Target, a nitroreductase domain-containing protein: METQKMILSRKAIREYNGQITDFQLHQILEAANASPVAMGQYDNYRLTVIQDPATLAKMSGIYEAPTVIVVSANDAGAPAEVSAGAIVHNMELAAEDQGLGANYNMGGLSSIPAGVIPAGFTPVFGLTVGQTTETFTPREVSLDRIKTNFVK

Starting binder, a nanobody (VHH): EVQLVESGGGVVQPGGSLRLSCAASGFTFSKYWMYWYRQAAGIERELIASIRPSGKTKYVDSVKGRFTISRDNSENTMYLQMNSLRAEDTGLYYCARDKYDDDSIDFDDLYWGQGTLVTVSS

The predicted pose of the binder on its target:
Amino acid sequence: METQKMILSRKAIREYNGQITDFQLHQILEAANASPVAMGQYDNYRLTVIQDPATLAKMSGIYEAPTVIVVSANDAGAPAEVSAGAIVHNMELAAEDQGLGANYNMGGLSSIPAGVIPAGFTPVFGLTVGQTTETFTPREVSLDRIKTNFVK
Amino acid sequence: EVQLVESGGGVVQPGGSLRLSCAASGFTFSKYWMYWYRQAAGIERELIASIRPSGKTKYVDSVKGRFTISRDNSENTMYLQMNSLRAEDTGLYYCARDKYDDDSIDFDDLYWGQGTLVTVSS
Repeated sequence: METQKMILSRKAIREYNGQITDFQLHQILEAANASPVAMGQYDNYRLTVIQDPATLAKMSGIYEAPTVIVVSANDAGAPAEVSAGAIVHNMELAAEDQGLGANYNMGGLSSIPAGVIPAGFTPVFGLTVGQTTETFTPREVSLDRIKTNFVK
Repeated sequence: EVQLVESGGGVVQPGGSLRLSCAASGFTFSKYWMYWYRQAAGIERELIASIRPSGKTKYVDSVKGRFTISRDNSENTMYLQMNSLRAEDTGLYYCARDKYDDDSIDFDDLYWGQGTLVTVSS
């Protein structure tokens, strides 16, 4: 799928009907690792893939997703937030490119059980992922959603 | 301008029934998870039932089998049928919706109605 078409087709999925495959997960994690991070310092970040049903059942705000991928950082702040944004967005697009549903997730981060996130790291941003029956089609968007001024 | 307006509360005897309604406006009702919460005096609001866009439902154990959540997407209305009411069901009942749009980032925040009072007493 062409990049512009994919960007115009994406939407938040909040109802899932199945678990993703290991191949699909690999593609999503590959997209995360291709993402830029602040000053190229990849070791400041961790990815946590949560697929264990008992762990997921203890979380809230995740719409019963069968997979949650959490980006955490050892030094939370604006650089980490910018980096996590890029990582999660690339993962969402990689999921959509495979016909999966995905949704950016902040609401589930506070309910992650103890011991799930690596010591020394704090959750920054997350993604819910799963199978969906929804289709993705490009939509028209107004340029007035975010106002633009031009400096010539 | 999301608005949620609950109705149908009242005084009822133990073992009785009530049907609560939540009239929704200002958004595309059919796209959202909808919730009923309740609050007894001096206690935090507790989630009691949820209903997905698909119509699939979930209940906490204390109301399971007695309460039925439903939605009518053509009328933009959610319902809570409460049967076999007990004194412990007394409280203020709130309709709620997640505070997100199709393109938003989810922060686990809610729009709330004003609540409707249910009193179960002999």

The site is mostly loops. The target offers a basic patch (Arg10, Arg14, Arg139, Arg145), an acidic patch (Glu15, Glu64), and an uncharged surface formed by Tyr63, Phe125 and the stretch from Asn103 to Gly107. The starting nanobody faces the acidic patch with CDR2 and the other two with CDR3, while its CDR1 residue Trp33 rests against target Tyr63 and Glu64.

Numbering is sequential along each chain and follows no antibody scheme. All structures, and all verdicts on whether a swap strengthens or weakens binding, are computed rather than measured. Each candidate is made from the running best, initially the starting nanobody, and compared with it.

## Candidate 1: R52Y, I105S, D106Y

With R52Y, I105S and D106Y, predicted binding is far weaker. The binder gives up Arg52's salt bridges to target Glu15 and Glu64, Ile105's nonpolar contact with target Tyr104 and Phe125, and Asp106's salt bridge to target Arg14. Any of these losses could matter, but the complex is too uncertain to show what the new side chains do.

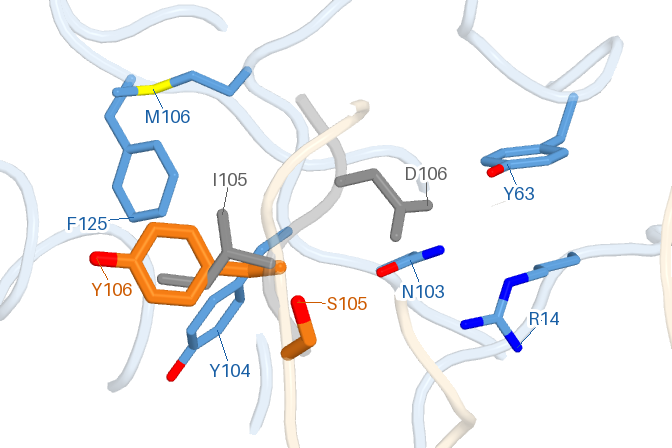
D106Y and I105S near target Arg14, Tyr104 and Phe125, with old side chains gray, new ones orange and target residues blue. Throughout, dashed lines are the polar contacts of just the one model drawn; a bond that most other predictions lack is treated as absent in the text.

## Candidate 2: R52Y, F107V, D108L

R52Y, F107V and D108L weaken predicted binding greatly. Binder Tyr52 still touches target Glu15 and Glu64, but offers a hydrogen bond to Glu64 where arginine paired with both charges. Binder Val107 and Leu108 keep their predecessors' partners, target Met106 and Gly107. Lost charge pairing or the smaller side chain at 107 may be responsible.

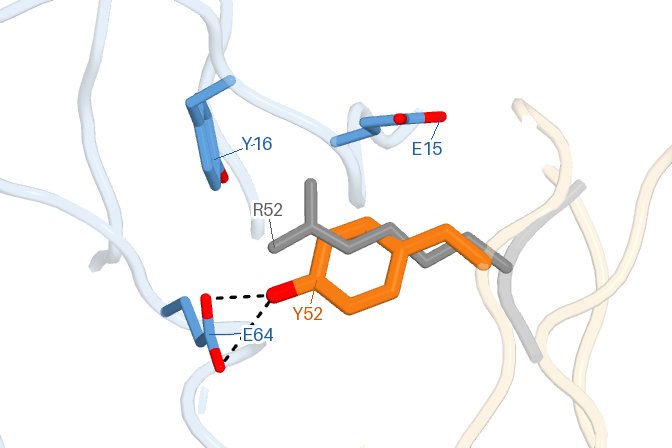
R52Y beside target Glu15, Tyr16 and Glu64.

## Candidate 3: D103F, S104D

The pair D103F and S104D gives much weaker predicted binding. Binder Asp103 forms salt bridges with target Arg10, Arg139 and Arg145, which phenylalanine cannot do, whereas binder Ser104 only grazes target Arg14. An acid one position along apparently cannot compensate, though the binder is not placed reliably enough to see why.

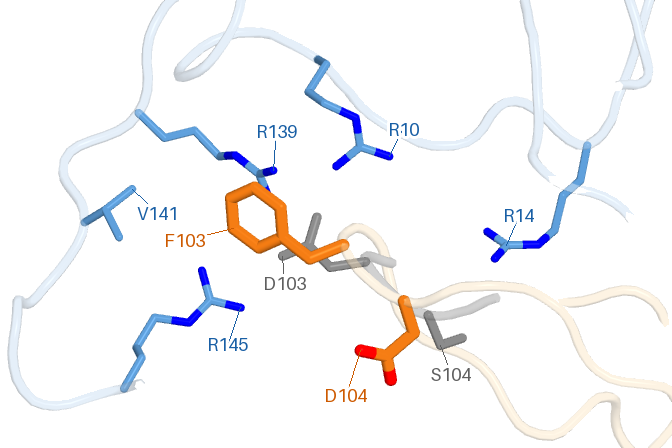
D103F and S104D with target Arg10, Arg14, Arg139 and Arg145.

## Candidate 4: Y100D, D106Y, D108G

With Y100D, D106Y and D108G, predicted binding is stronger, and this candidate becomes the running best. An acid and a ring effectively trade places. Where binder Tyr100 leaned on target Arg14 and Tyr63, Asp100 hydrogen-bonds to Tyr63 and takes over the old Asp106's links to target Arg14 and Asn103.

Binder Tyr106 keeps the backbone hydrogen bonds to target Met106 and Gly107 and settles against target Gly61 and Gly107, whose lack of side chains leaves room for a ring. Binder Gly108 loses most of the old contact with Gly107. The exchange plausibly adds packing while preserving polar bonds, but no swap can be credited alone.

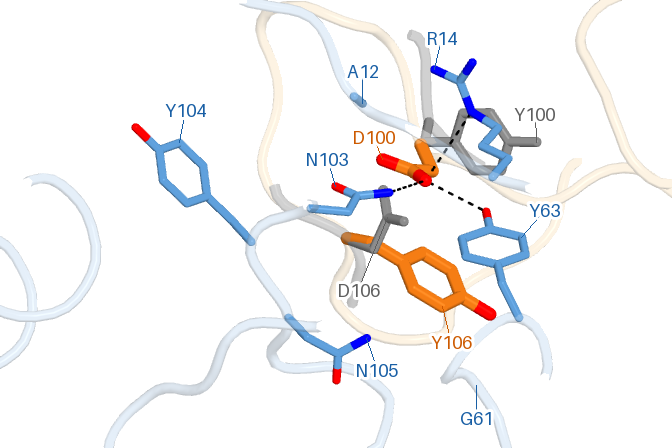
D106Y and Y100D among target Arg14, Gly61, Tyr63 and Asn103.

## Candidate 5: D100F, F107D

After D100F and F107D, predicted binding is far weaker. Binder Phe100 touches target Arg14 but lacks aspartate's salt bridge and hydrogen bonds. Binder Asp107 trades nonpolar contact with target Met106 for a hydrogen bond to the backbone of target Gly107. Neighbouring binder Tyr106 loses its backbone pairing, suggesting that the loop shifts.

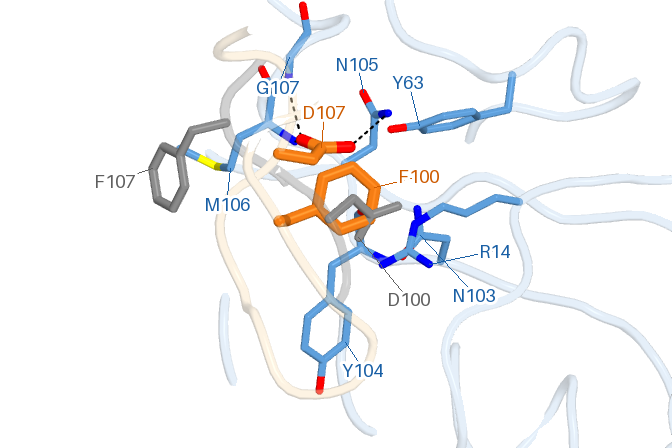
D100F and F107D near target Arg14, Tyr63, Met106 and Gly107.

## Candidate 6: K56R, S104D, L110K

K56R, S104D and L110K strengthen predicted binding, and all are carried forward. Binder Lys56 had no lasting partner, whereas Arg56 forms a salt bridge with target Glu64. Binder position 104 still only brushes target Tyr104, and 110 stays off the interface. Elsewhere, binder Asp102 gains a hydrogen bond to the backbone of target Ala12, while binder Arg52 loses its bridge to target Glu15. Arg56 is the most direct explanation, though it is not tested alone.

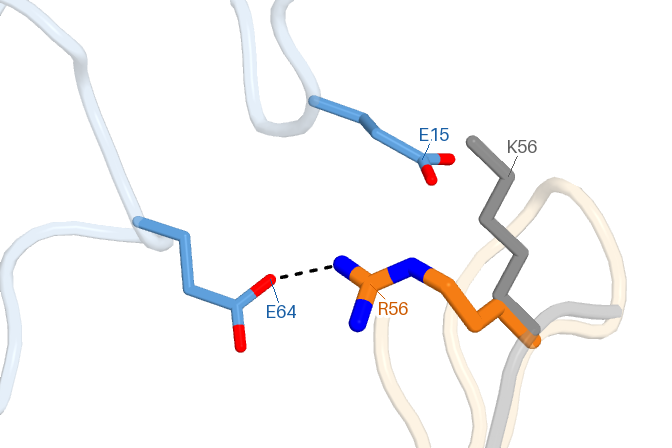
K56R beside target Glu15 and Glu64.

## Candidate 7: D102I, D104E, G108S

Combining D102I, D104E and G108S makes predicted binding much weaker. Binder Asp102 forms a salt bridge with target Arg14 and hydrogen-bonds to the backbone of target Ala12, and an isoleucine side chain can do neither. Binder positions 104 and 108 had only marginal contact, so suspicion falls on D102I, but there is no dependable model of the new complex.

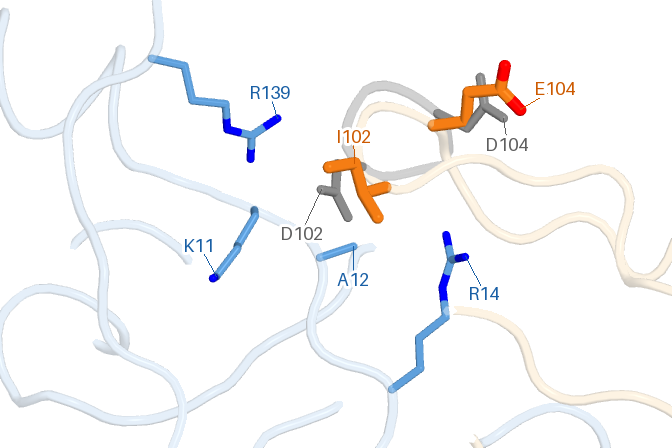
D102I and D104E with target Lys11, Ala12, Arg14 and Arg139.

## Candidate 8: W33R, Y106D

W33R with Y106D sharply weakens predicted binding. Binder Arg33 gains a salt bridge to target Glu15 but loses tryptophan's packing against target Arg14 and Glu64. Binder Asp106 leaves target Gly61 and hydrogen-bonds to target Tyr63, Asn103 and Asn105. New polar bonds need not be a net gain: here they may fail to repay the lost ring contacts and the cost of stripping water from charges.

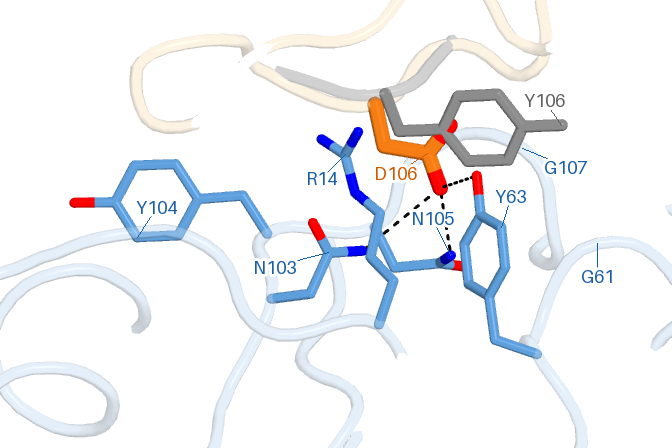
Y106D among target Gly61, Tyr63, Asn103 and Asn105.

## Candidate 9: W33F, Y106L

The swaps W33F and Y106L leave predicted binding far weaker. Lacking tryptophan's ring NH, binder Phe33 loses the hydrogen bond to the backbone of target Arg14, and it no longer reaches target Tyr63 or Glu64. Binder Leu106 keeps backbone pairing but moves from the target glycines toward Ala12, Arg14, Tyr63 and Asn103. Hydrophobic character alone seems insufficient for this pair of positions.

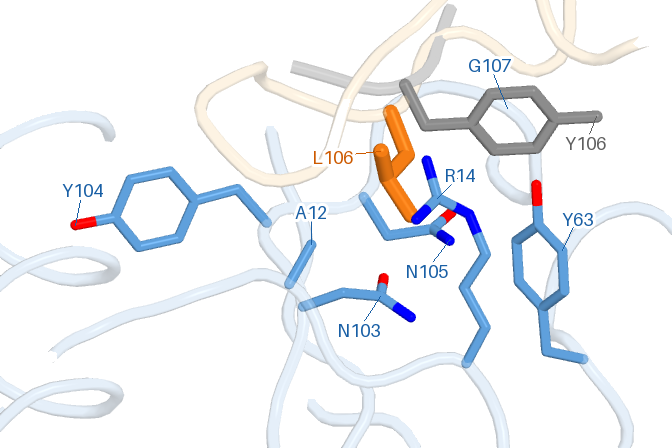
Y106L near target Ala12, Arg14, Tyr63 and Asn103.

## Candidate 10: Y32W, Y106S

For Y32W and Y106S, the prediction is much weaker binding. Binder Trp32 stays against target Arg14 without tyrosine's hydrogen bond. Binder Ser106 hardly engages the target, losing both the glycine contacts and the backbone pairing. Binder Asp100 also lets go of target Tyr63 and Asn103, so the disruption appears to spread through CDR3.

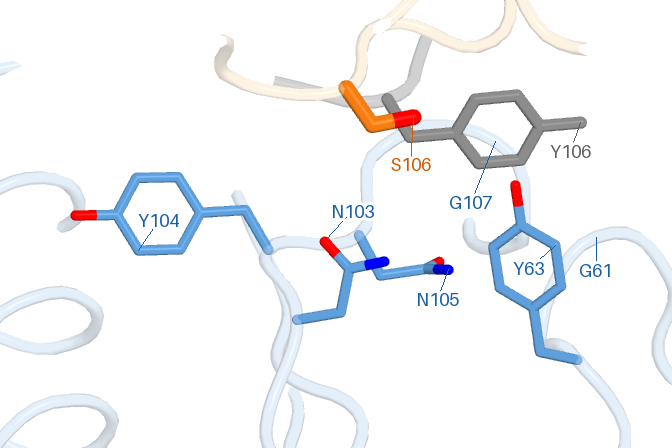
Y106S with target Gly61, Tyr63, Asn103 and Gly107.

## Candidate 11: K58E, Y106T, G108K

Together, K58E, Y106T and G108K weaken predicted binding by a wide margin. At binder position 58, a salt bridge to target Glu64 becomes a probably repulsive meeting of acids. Binder Thr106 touches target Met106 but lacks tyrosine's backbone pairing and glycine contacts. Binder Lys108 finds no lasting partner to offset these losses.

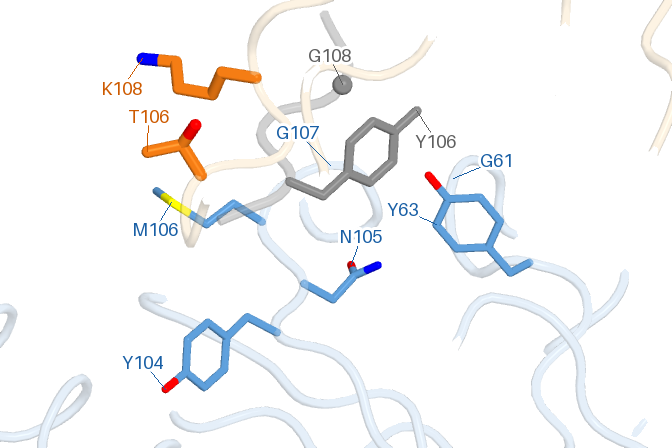
Y106T and G108K near target Gly61, Met106 and Gly107.

## Candidate 12: W33R, I105F, Y106D

W33R, I105F and Y106D give far weaker predicted binding. Binder Arg33 and Asp106 again trade ring contacts for polar ones, and binder Ser54 loses its hydrogen bonds to target Glu15. Binder Phe105 meets target Tyr104 and Phe125 just as isoleucine does, so the larger side chain finds no new partner and does not rescue the swaps of candidate 8.

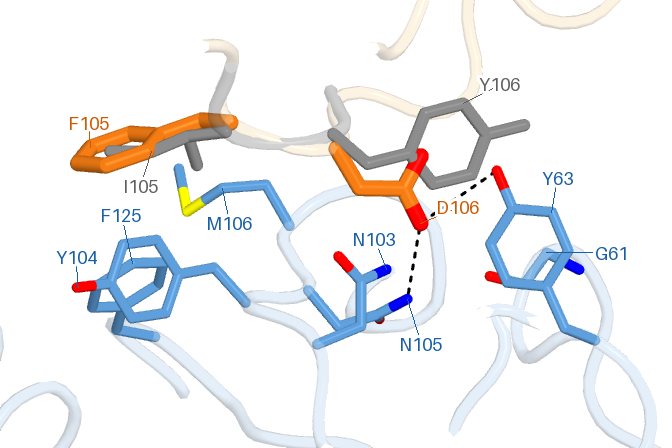
Y106D and I105F beside target Tyr63, Tyr104, Asn105 and Phe125.

## Candidate 13: W33F, K58N

With W33F and K58N, binding is predicted to be much weaker. Of tryptophan's partners, binder Phe33 retains only target Tyr63. Neutral Asn58 cannot keep lysine's salt bridge to target Glu64, and binder Arg56 loses its own bridge as well. The hold on Glu64 seems to depend on CDR1 and CDR2 together.

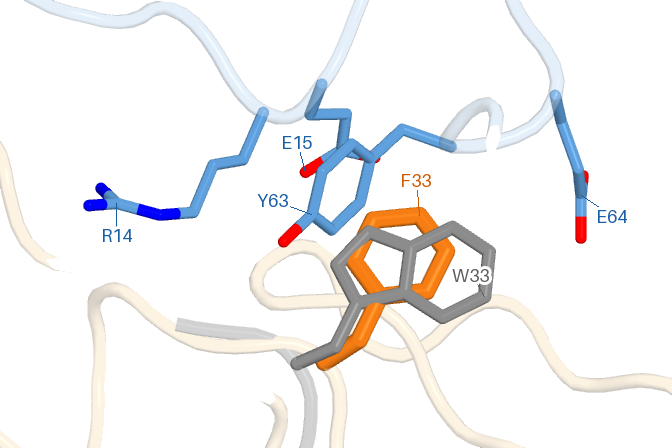
W33F with target Arg14, Glu15, Tyr63 and Glu64.

## Candidate 14: D100E, D102G, Y106H

D100E, D102G and Y106H greatly weaken predicted binding. Binder Glu100 keeps the charge and the hydrogen bond to target Tyr63, but loses those to target Arg14 and Asn103. Binder Gly102 gives up the salt bridge to Arg14. Binder His106 preserves tyrosine's contacts and adds hydrogen bonds to target Gly61 and Tyr63, which suggests that the cost lies mainly in the replaced aspartates.

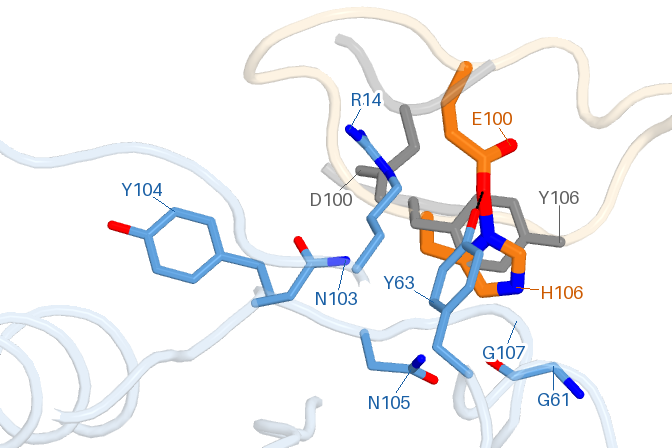
Y106H and D100E among target Arg14, Gly61, Tyr63 and Asn103.

## Candidate 15: D100Y, G108D

D100Y and G108D restore two starting residues, and predicted binding is far weaker. Binder Tyr100 lies against target Arg14 without aspartate's hydrogen bonds, while binder Asp108, like glycine, only skims target Gly107. Binder Tyr106 is still present, so the gain in candidate 4 probably relies on its companion swaps, with the contacts pointing to Asp100.

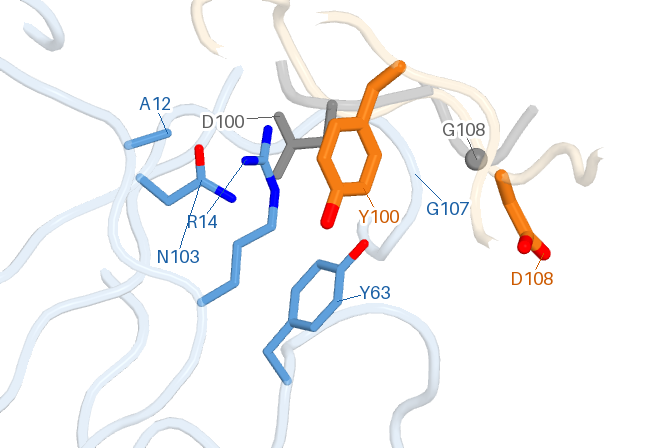
D100Y and G108D near target Arg14, Tyr63, Asn103 and Gly107.

## Candidate 16: D103Q, Y106V

D103Q plus Y106V yields much weaker predicted binding. Binder Gln103 hydrogen-bonds to target Arg139, but a neutral amide cannot replace the salt bridges to the arginine cluster. Binder Val106 keeps backbone pairing while exchanging the target glycines for Tyr63 and Asn103. Either the missing charge or the missing ring could account for the drop.

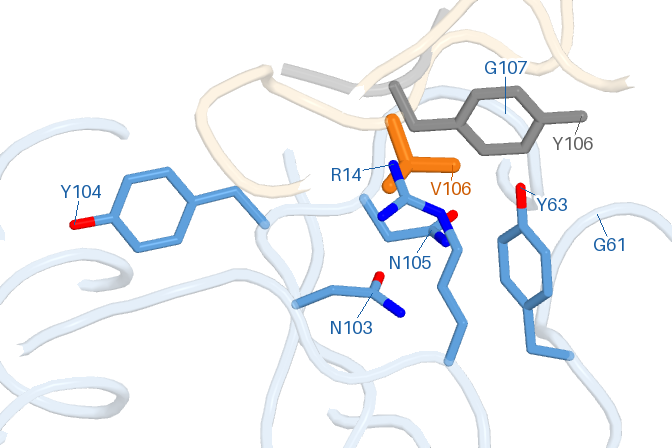
Y106V beside target Gly61, Tyr63, Asn103 and Gly107.

## Candidate 17: K99V, D109E

K99V and D109E make predicted binding stronger, and both join the running best. Neither binder position has lasting contact with the target, before or after. Nearby, binder Asp102 and Tyr106 gain backbone pairing with target Ala12 and Tyr104, respectively, while binder Asp102 and Asp103 lose their links to target Arg10. An effect on loop shape is possible, but the contacts do not clearly explain the gain.

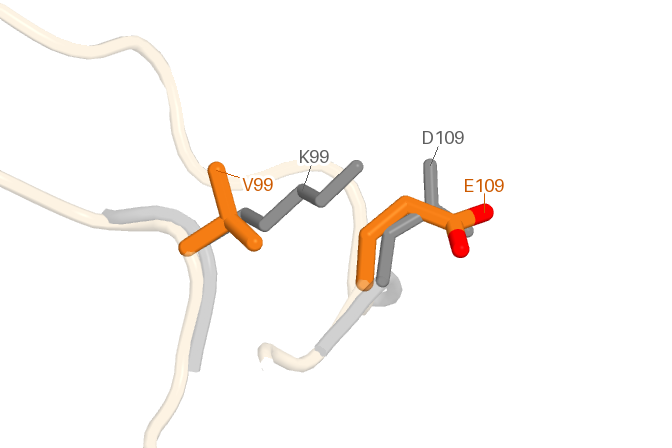
K99V and D109E, with no target residue near enough to draw.

## Candidate 18: W33Y, P53Y, D100W

After W33Y, P53Y and D100W, predicted binding is far weaker. Binder Tyr33 keeps the hydrogen bond to the backbone of target Arg14 and the contact with Tyr63, but loses tryptophan's other packing. Binder position 53 shifts from target Glu15 to Arg14. Binder Trp100 makes broad contact yet drops the hydrogen bonds to target Tyr63 and Asn103, again suggesting that bulk cannot stand in for aspartate.

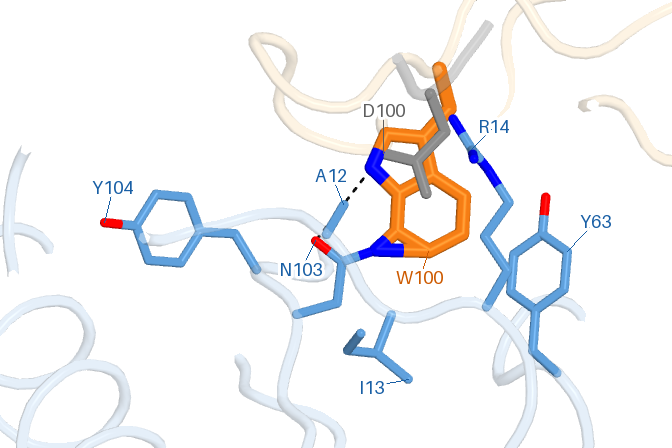
D100W among target Ala12, Arg14, Tyr63 and Asn103.

## The resulting design

The overall best is candidate 17, predicted to bind far more strongly than the starting nanobody. It carries K56R, K99V, Y100D, S104D, D106Y, D108G, D109E and L110K.

Its sequence: EVQLVESGGGVVQPGGSLRLSCAASGFTFSKYWMYWYRQAAGIERELIASIRPSGRTKYVDSVKGRFTISRDNSENTMYLQMNSLRAEDTGLYYCARDVDDDDDIYFGEKYWGQGTLVTVSS

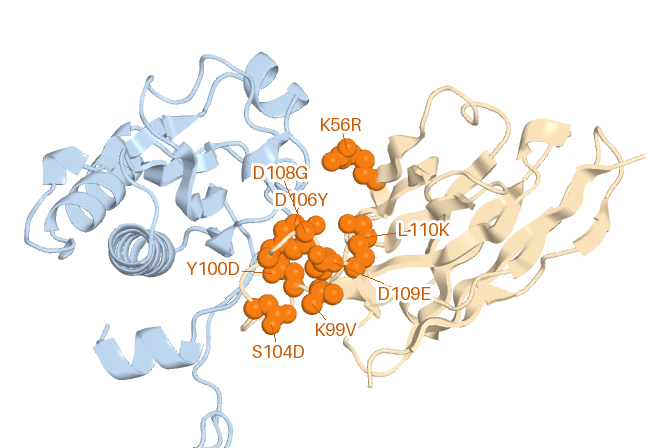
The whole final complex, with the target pale blue, the binder pale orange and side chains that differ from the start as orange spheres.

## What this target wants

Because the swaps come in groups, preferences at single positions are inferences. The predictions favor matching charge patch by patch. In CDR3, Asp102 pairs with target Arg14, Asp103 pairs with target Arg139 and Arg145, and the short Asp100 hydrogen-bonds to target Tyr63 and Asn103. In CDR2, Arg52, Arg56 and Lys58 converge on target Glu64, while Ser54 hydrogen-bonds to target Glu15.

They also favor particular rings and nonpolar side chains. Binder Tyr32 and Trp33 combine packing with hydrogen bonding at target Arg14. Binder Tyr106 rests against target Gly61 and pairs its backbone with target Tyr104, Met106 and Gly107. On either side of it, binder Ile105 covers target Tyr104 and Phe125, and binder Phe107 covers target Met106.

On the binder, the predictions argue against a ring at 100, loss of the acid at 102 or 103, loss of positive charge at 52 or 58, and replacement of Trp33 or Tyr106, even where the substitute appears to add contacts.